Scientist: The target is copper resistance protein NlpE from Flavobacterium sp., possibly a single domain of it.
Target sequence: MKKFWMLAAAIFALSCSSDDSADDNQSSVKVDGQKYTYEHLLMSDASDFPLSDADAKTTYFYLVEPVPCSGAPCSRPVGMSITIVQPLGQTSLEGTYQFTPGTIPRANVYDHKSQSQSGAGSVTVTRLDNGEYELRFSEDATLVNQGFARSLKGKVKGNFEVIPFDYRTGNGQTN
Starting nanobody, numbered straight along the chain: QVQLVESGGGLVQPGRSLRLSCAASGYISSYFSRAWYRQAPGKQRELVASINSDGKTYYADSVKGRFTISRDNGKNTVYLQMNSLKPEDTAVYYCNVVPIQYWGQGTQVTVSS

This is the structural model for those sequences.
Amino acid sequence: MKKFWMLAAAIFALSCSSDDSADDNQSSVKVDGQKYTYEHLLMSDASDFPLSDADAKTTYFYLVEPVPCSGAPCSRPVGMSITIVQPLGQTSLEGTYQFTPGTIPRANVYDHKSQSQSGAGSVTVTRLDNGEYELRFSEDATLVNQGFARSLKGKVKGNFEVIPFDYRTGNGQTN
Amino acid sequence: QVQLVESGGGLVQPGRSLRLSCAASGYISSYFSRAWYRQAPGKQRELVASINSDGKTYYADSVKGRFTISRDNGKNTVYLQMNSLKPEDTAVYYCNVVPIQYWGQGTQVTVSS
Repeated sequence: MKKFWMLAAAIFALSCSSDDSADDNQSSVKVDGQKYTYEHLLMSDASDFPLSDADAKTTYFYLVEPVPCSGAPCSRPVGMSITIVQPLGQTSLEGTYQFTPGTIPRANVYDHKSQSQSGAGSVTVTRLDNGEYELRFSEDATLVNQGFARSLKGKVKGNFEVIPFDYRTGNGQTN
Repeated sequence: QVQLVESGGGLVQPGRSLRLSCAASGYISSYFSRAWYRQAPGKQRELVASINSDGKTYYADSVKGRFTISRDNGKNTVYLQMNSLKPEDTAVYYCNVVPIQYWGQGTQVTVSS
């Protein structure tokens, strides 16, 4: 009886150790327990795109996968997009944004690998002392495709390079 | 990874119509806008039409009243109905997903007598 409890505790400790192993860095994103890695962190202001919400400020965060450029023209896939919609006049991106469609403020997440968009939960945006952003998903965050829900866990943290987007030409691609 | 494939291009006489389609190989978020761009030889690529998640549309002045964009979210497909075509509409037409900037390979439209 007591030996089985100690063994169970050891198994639990091993599980915790594997979750925080040598791959501990500034970011840790998991979709249904699968760890995702992103090479480039980009952001853009898309408020002037002609079909953005007229009474809102729209900001995109792009998490770009470490995939070799292939084909012509060369295109690197955005692995995950995080959209933040705020009232006009907002000067800070910091806050907690619910994944509630049609509301202002709100957020939306799209994951290209699972082809899913945010369902339940929220994302919290924090501006760090060094000028980096942290985007942290709530514990109940999900991604949904055709009624199938996946867990979305963790955070992305780093320096988000601002890229221009010229909607008239489509210039400013993430590749 | 989702791929976009344009179709429906061709050679037509002025005044005729074409319908372009942009099929996606998988699901694209309903929150994203869909757009058609075109590029004529030697010219800069330009936005032709777009449609957002609410069904609101935008058209370049050169195509207003002649072109209609529509989407079928159930089929992950966007259409461009092009009526009263002019030689100036000759270009490669590309579909695009905003903001993630996915592009198709393009479909050629040639309007010539």
Every structure and every binding outcome here is computed from modelled complexes of the two proteins, not measured. How would Q101->G, in CDR3, change the binder's engagement with the target?

Colleague: It is predicted to strengthen engagement. In the starting design, the Q101 side chain lies against the target's F165 and Q173. Glycine gives up that packing, but its backbone hydrogen-bonds to Q173. Elsewhere, the binder's N96 gains a hydrogen bond to Q173 and its L47 reaches the target's P50. My inference is that removing a bulky side chain lets the loop settle more closely. G101 is carried forward into the parent sequence.

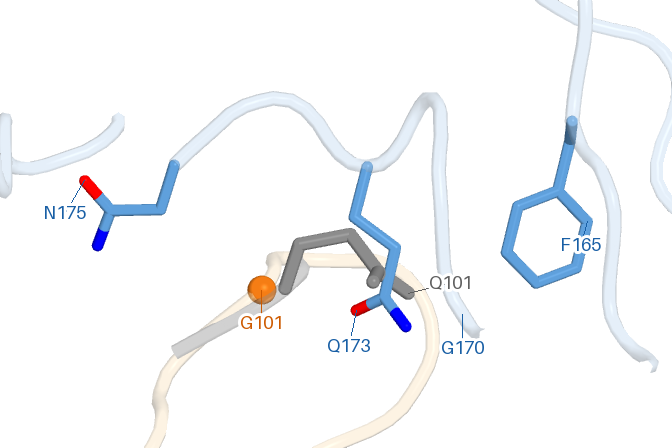
Q101->G near target residues F165, G170, Q173 and N175, with the old side chain in gray, the new one in orange and the target's residues in blue. Only one of the repeated predictions is pictured each time, with dashes for its possible hydrogen bonds; the discussion ignores those that don't recur across predictions.

Scientist: Could S29->Y + I51->L, one replacement in CDR1 and one in CDR2, weaken the interaction with the target?

Colleague: Yes, the model expects weaker binding. In the parent sequence, S29 packs against the target's Y110 and Q117 and hydrogen-bonds to Q117, while the binder's I51 only grazes the target's L51. The mutant has no reliably placed complex, so its new contacts can't be read. Tyrosine is much larger than serine, and crowding is a plausible reason, but the pair doesn't show which replacement does the harm. The parent sequence stays.

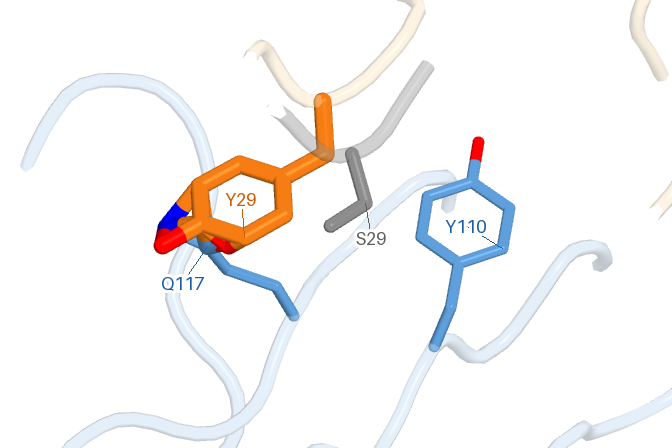
S29->Y beside target residues Y110 and Q117.

Scientist: Keep S29->Y but put a different residue at 51: S29->Y + I51->Y. Is binding better after that, or not?

Colleague: Not. It's predicted to be much worse. The starting contacts are the same as before: S29 on Y110 and Q117, I51 just brushing the target's L51. Again the modelled complex is too uncertain to show what replaces them. Since this mutant differs from the previous one only at position 51, the larger predicted loss suggests that tyrosine is a poorer choice there than leucine, perhaps because of its size. The parent sequence is unchanged.

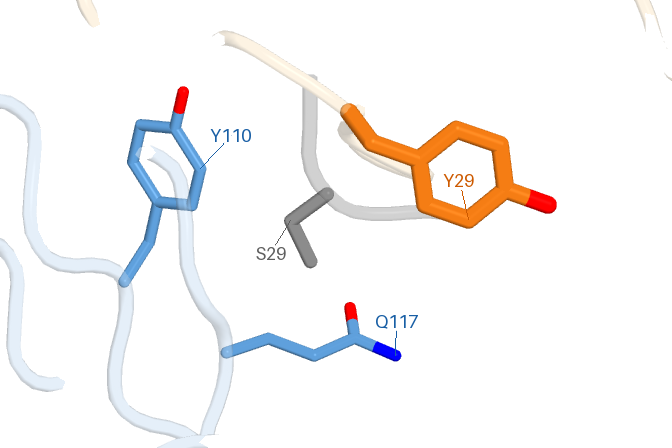
S29->Y beside target residues Y110 and Q117, with the variant laid onto the earlier design's pose.

Scientist: How would V98->R, in CDR3, change the binder's engagement with the target?

Colleague: It is predicted to weaken engagement. V98 is a small nonpolar residue resting against two aromatic residues of the target, F49 and F165. Arginine is long and charged, which probably suits those greasy neighbors badly. That is an inference from chemistry alone, because the model can't place this mutant on the target with any confidence. V98 stays in the parent sequence.

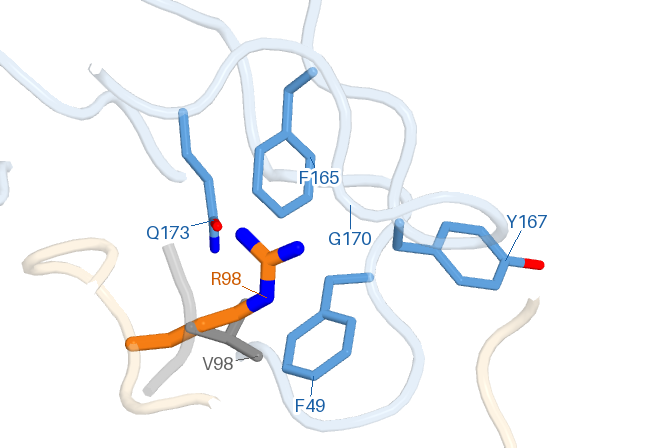
V98->R near target residues F49, F165, Y167, G170 and Q173.

Scientist: Could F32->L, in CDR1, weaken the interaction with the target?

Colleague: Yes, weaker binding is predicted. F32 packs against the target's Y110, and leucine keeps no lasting contact with the target. The loss spreads: the binder's Y27 comes away from Y110, and both V98 and P99 lose their packing on F165. Leucine is nonpolar too, so greasiness alone doesn't seem to be enough; the missing aromatic ring may be what matters. F32 stays.

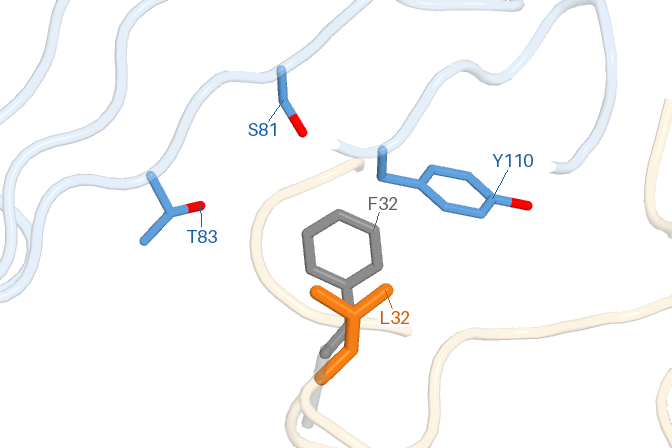
F32->L near target residues S81, T83 and Y110.

Scientist: Is binding better after P99->E, in CDR3, or not?

Colleague: Not. The prediction is worse. P99 packs on the target's Y60 and F165. Glutamate keeps Y60 and adds a hydrogen bond from its backbone to Y62, but it loses F165. Farther off, Y27 drops its backbone hydrogen bond and its packing on Q115, and Y31 no longer packs on N108. A negative charge is probably a poor partner for an aromatic residue like F165, and the new hydrogen bond doesn't make up for it. The parent sequence still has P99.

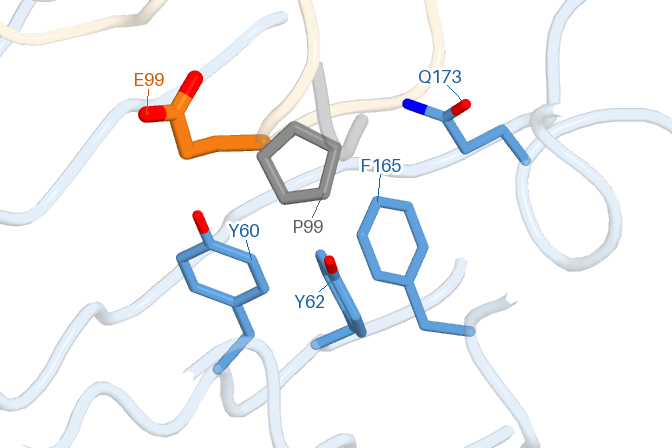
P99->E near target residues Y60, Y62, F165 and Q173.

Scientist: How would S33->P + P99->H, pairing CDR1 with CDR3, change the binder's engagement with the target?

Colleague: It is predicted to strengthen engagement by a large margin. Proline at 33 packs on the target's F49, just as serine did. Position 99 changes more: histidine keeps Y60 and F165, adds A46 and F49, and its backbone hydrogen-bonds to Y62 and Q173. The one loss is L47's packing on P50. Histidine's aromatic ring plausibly suits this largely aromatic patch, though the two replacements were never separated, so neither can claim the gain. Both join G101 in the parent sequence.

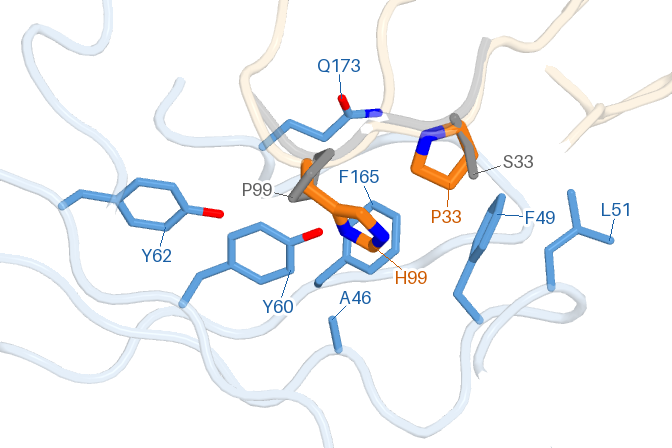
S33->P and P99->H near target residues A46, F49, L51, Y60, Y62, F165 and Q173.

Scientist: Could V98->L + H99->R, neighbors in CDR3, weaken the interaction with the target?

Colleague: Yes, and the predicted loss is large. Leucine at 98 holds F49 but loses F165. Arginine at 99 keeps Y60 and the backbone hydrogen bond to Q173, yet gives up A46, F49, F165 and the bond to Y62. The whole binder also shifts in the model, and contacts from V2 to Q115 and from Y27 to Y110 disappear. Arginine's charge may fit poorly among those aromatic side chains, but the leucine could contribute as well. V98 and H99 remain.

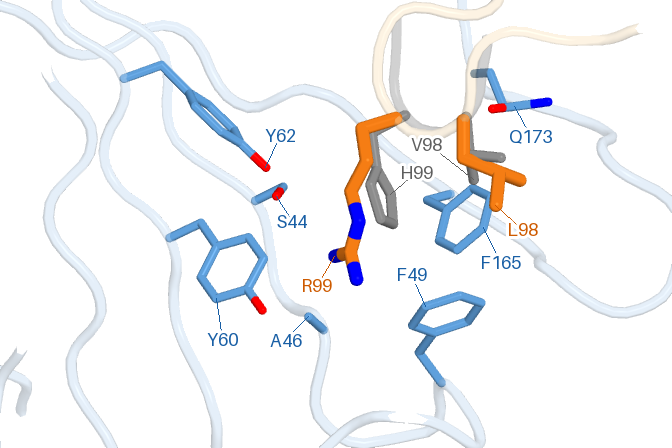
V98->L and H99->R near target residues S44, A46, F49, Y60, Y62, F165 and Q173, with the old binder laid onto the new pose.

Scientist: Is binding better after I28->V, in CDR1, or not?

Colleague: Not better; the prediction is essentially unchanged. I28 only skims the target's Y110, and valine does the same. The two side chains are both nonpolar and close in size, so a swap at such a light contact would be expected to matter little. The parent sequence keeps I28.

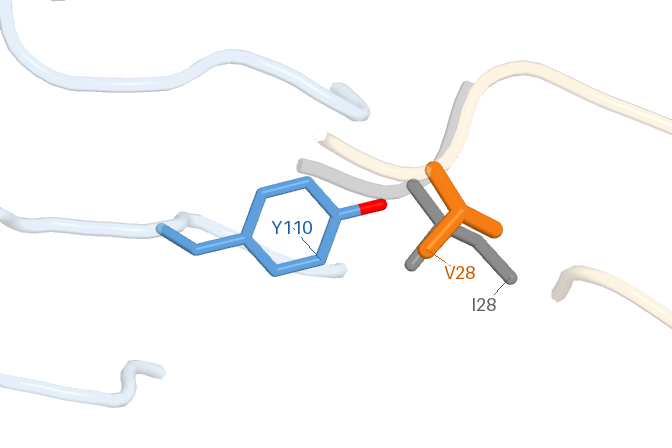
I28->V beside target residue Y110.

Scientist: How would N52->Y + I100->F, in CDR2 and CDR3, change the binder's engagement with the target?

Colleague: It is predicted to weaken engagement severely. In the parent sequence, the N52 side chain hydrogen-bonds to the backbone of the target's L51 and packs on that residue, while I100 rests on Y110. The mutant's complex can't be modelled with confidence, so the fate of those contacts is unknown. Tyrosine is bulkier than asparagine and may not fit where N52 sits, but phenylalanine at 100 could equally be involved. Neither is kept.

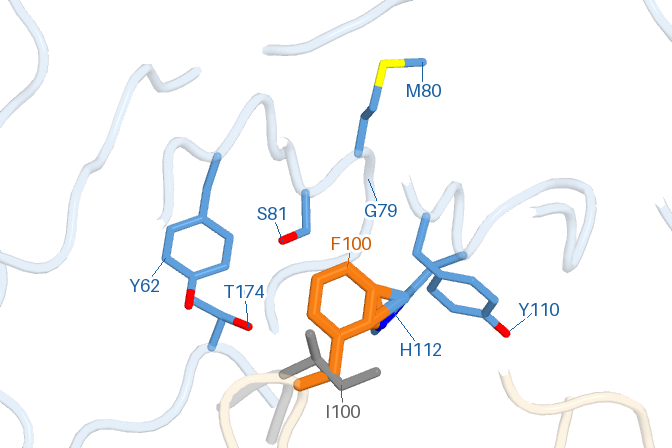
I100->F near target residues Y62, G79, M80, S81, Y110, H112 and T174.

Scientist: Could I51->L + Y58->A, both in CDR2, weaken the interaction with the target?

Colleague: Yes, it likely does, according to the model. Y58 packs across the target's P50 and L51; alanine reaches only L51. The binder's residue 51 makes the same faint contact with the target's L51 whether it is isoleucine or leucine. The visible loss is therefore at 58, where alanine offers far less surface than tyrosine. That points toward Y58->A without proving it, since the two were changed together. The parent sequence keeps I51 and Y58.

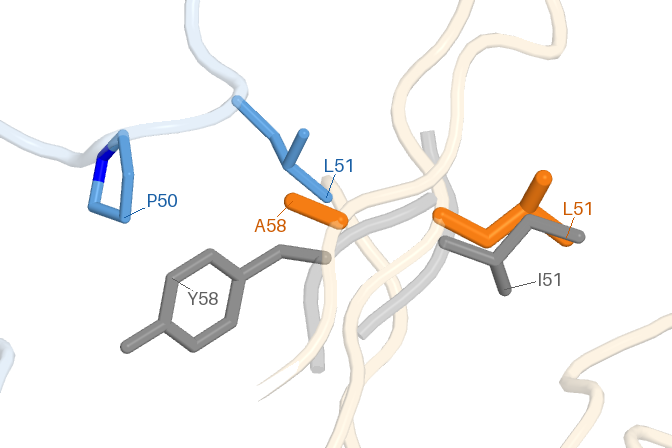
I51->L and Y58->A near target residues P50 and L51.

Scientist: Is binding better after G101->Q, which restores the starting residue in the current parent sequence, or not?

Colleague: Not. It's predicted to be worse. G101's backbone hydrogen bond to Q173 goes, and so does the one from N96 to Q173. Glutamine instead forms a backbone-to-backbone hydrogen bond with the target's R76 and packs on T174. This mirrors the first mutant, where the opposite swap was predicted to help, so glycine is favored in both settings. The likely reason is again size: glycine has no side chain to accommodate. G101 stays.

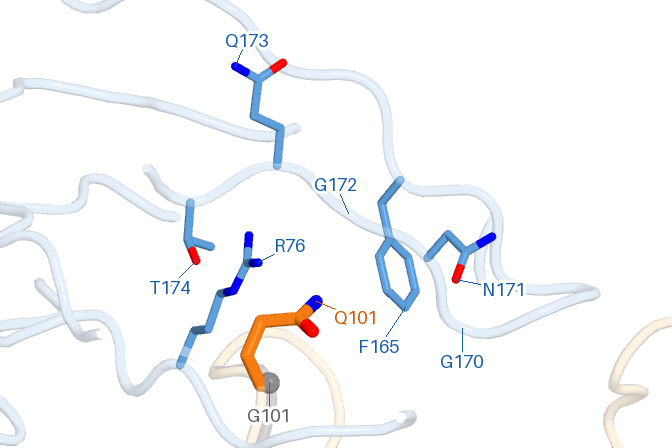
G101->Q near target residues R76, F165, G170, N171, G172, Q173 and T174.

Scientist: How would Y27->W + I100->F, in CDR1 and CDR3, change the binder's engagement with the target?

Colleague: It is predicted to weaken engagement. Tryptophan still packs on Y110, Q115 and Q117 and adds S116, but Y27's hydrogen bond to Q117 and its backbone bond to Q115 are gone. Phenylalanine at 100 actually gains contacts, packing on S81 and H112 as well as Y110, with a backbone hydrogen bond to T174. V98 loses F165. The lost polar contacts at 27 may outweigh the added packing, but the contacts don't settle it. Y27 and I100 stay.

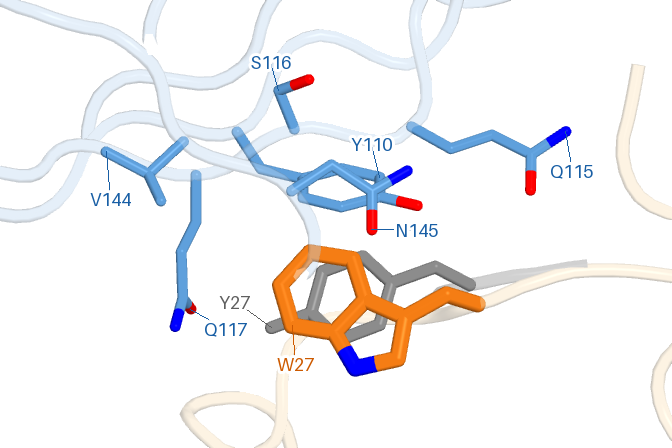
Y27->W near target residues Y110, Q115, S116, Q117, V144 and N145.

Scientist: Could Y27->I + F32->K, both in CDR1, weaken the interaction with the target?

Colleague: Yes, and by a lot, the model predicts. Y27 packs on Y110, Q115 and Q117 and hydrogen-bonds to all three, while F32 packs on Y60, S81 and Y110. The mutant has no dependable modelled pose. Isoleucine can't make a side-chain hydrogen bond, and lysine brings a charge to an aromatic neighborhood, so either replacement could plausibly hurt. The parent sequence keeps both aromatic residues.

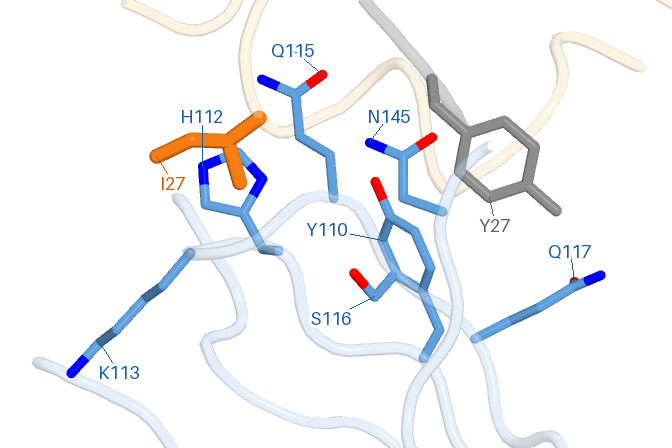
Y27->I near target residues Y110, H112, K113, Q115, S116, Q117 and N145, with the variant laid onto the earlier design's pose.

Scientist: Is binding better after S50->T, in CDR2, or not?

Colleague: Better, yes, by prediction. S50 packs on the target's F49; threonine keeps that and reaches L51 too. L47 also gains packing on Y167. There are costs: Y27 loses its packing on Y110 and its hydrogen bond to Q117, and H99 loses A46. Threonine's extra methyl group probably adds useful nonpolar contact, though the contact changes are mixed. T50 joins P33, H99 and G101 in the parent sequence.

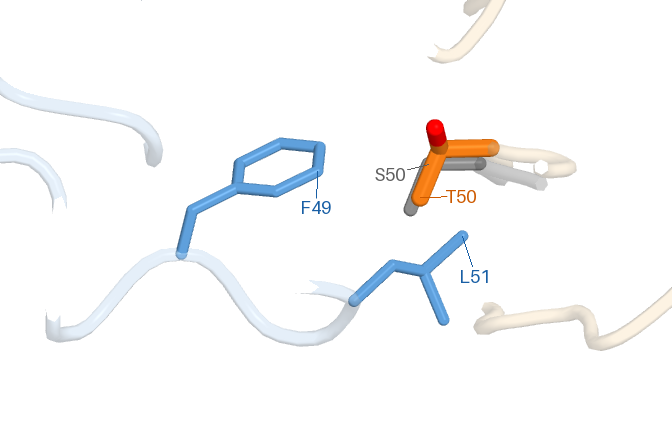
S50->T near target residues F49 and L51.

Scientist: How would Y27->L + H99->F, in CDR1 and CDR3, change the binder's engagement with the target?

Colleague: It is predicted to weaken engagement, and the contacts don't explain why. Leucine at 27 still packs on Q115, adds N145, and makes backbone hydrogen bonds to Y110 and Q115. Phenylalanine at 99 keeps all of histidine's contacts and gains A46 and a backbone-to-backbone hydrogen bond with T174. On paper that looks like more contact, not less. The parent sequence keeps Y27 and H99.

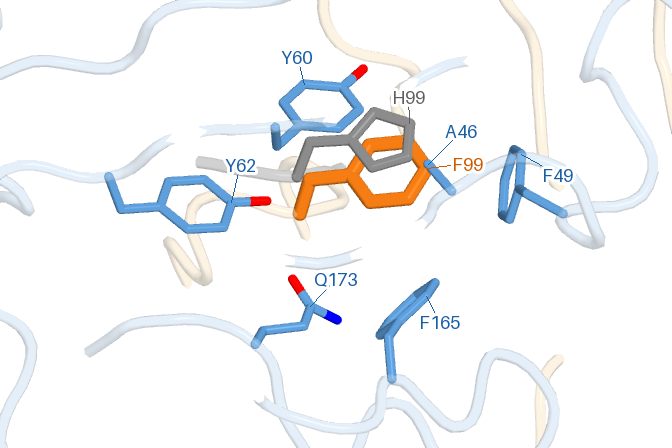
H99->F near target residues A46, F49, Y60, Y62, F165 and Q173.

Scientist: Which design does that leave on top, and what does this target want from a binder?

Colleague: The best design is the start plus S33->P, S50->T, P99->H and Q101->G, predicted to bind far better than the start, with a confidently modelled interface.
Final sequence: QVQLVESGGGLVQPGRSLRLSCAASGYISSYFPRAWYRQAPGKQRELVATINSDGKTYYADSVKGRFTISRDNGKNTVYLQMNSLKPEDTAVYYCNVVHIGYWGQGTQVTVSS

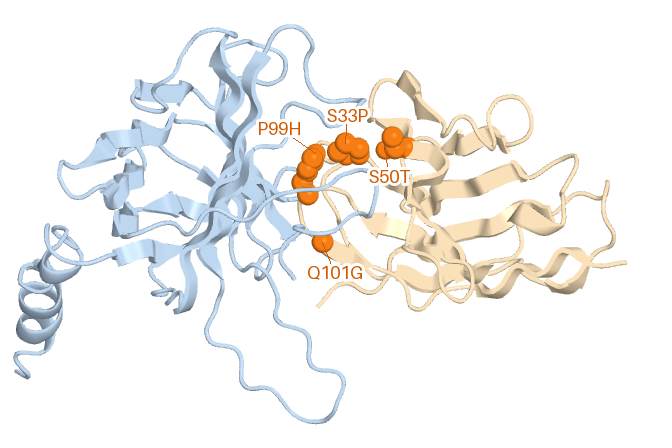
The whole final complex, with the target in pale blue, the binder in pale orange and the side chains that differ from the start as orange spheres.

Colleague: The predictions favor a CDR3 that meets the target's F49, Y60 and F165 with compact or aromatic side chains. At 98, keep valine; arginine is predicted to hurt, and leucine appeared only in a losing pair. At 99, histidine does best, though its gain came alongside P33. Glutamate there is predicted to hurt, and arginine and phenylalanine both sat in losing pairs. At 101, glycine is the clearest lesson, favored over glutamine in both directions.

In CDR1, keep the aromatic F32 against Y110. Y27 also looks worth keeping, though every replacement there came with a second one. Position 28 tolerates isoleucine or valine, and tyrosine at 29 is best avoided, since both pairs containing it lost.

In CDR2, a small threonine at 50 suits F49 and L51. N52 and Y58 also hold the target's P50 and L51 region, and the predictions favor leaving them alone, with less certainty because each was tested only in a pair. The framework residues Y37, R45 and L47 grip the stretch from Y167 to N171, but no replacement tested them. Above all, avoid placing charge among the target's aromatic residues, and don't assume that more contacts mean a better prediction.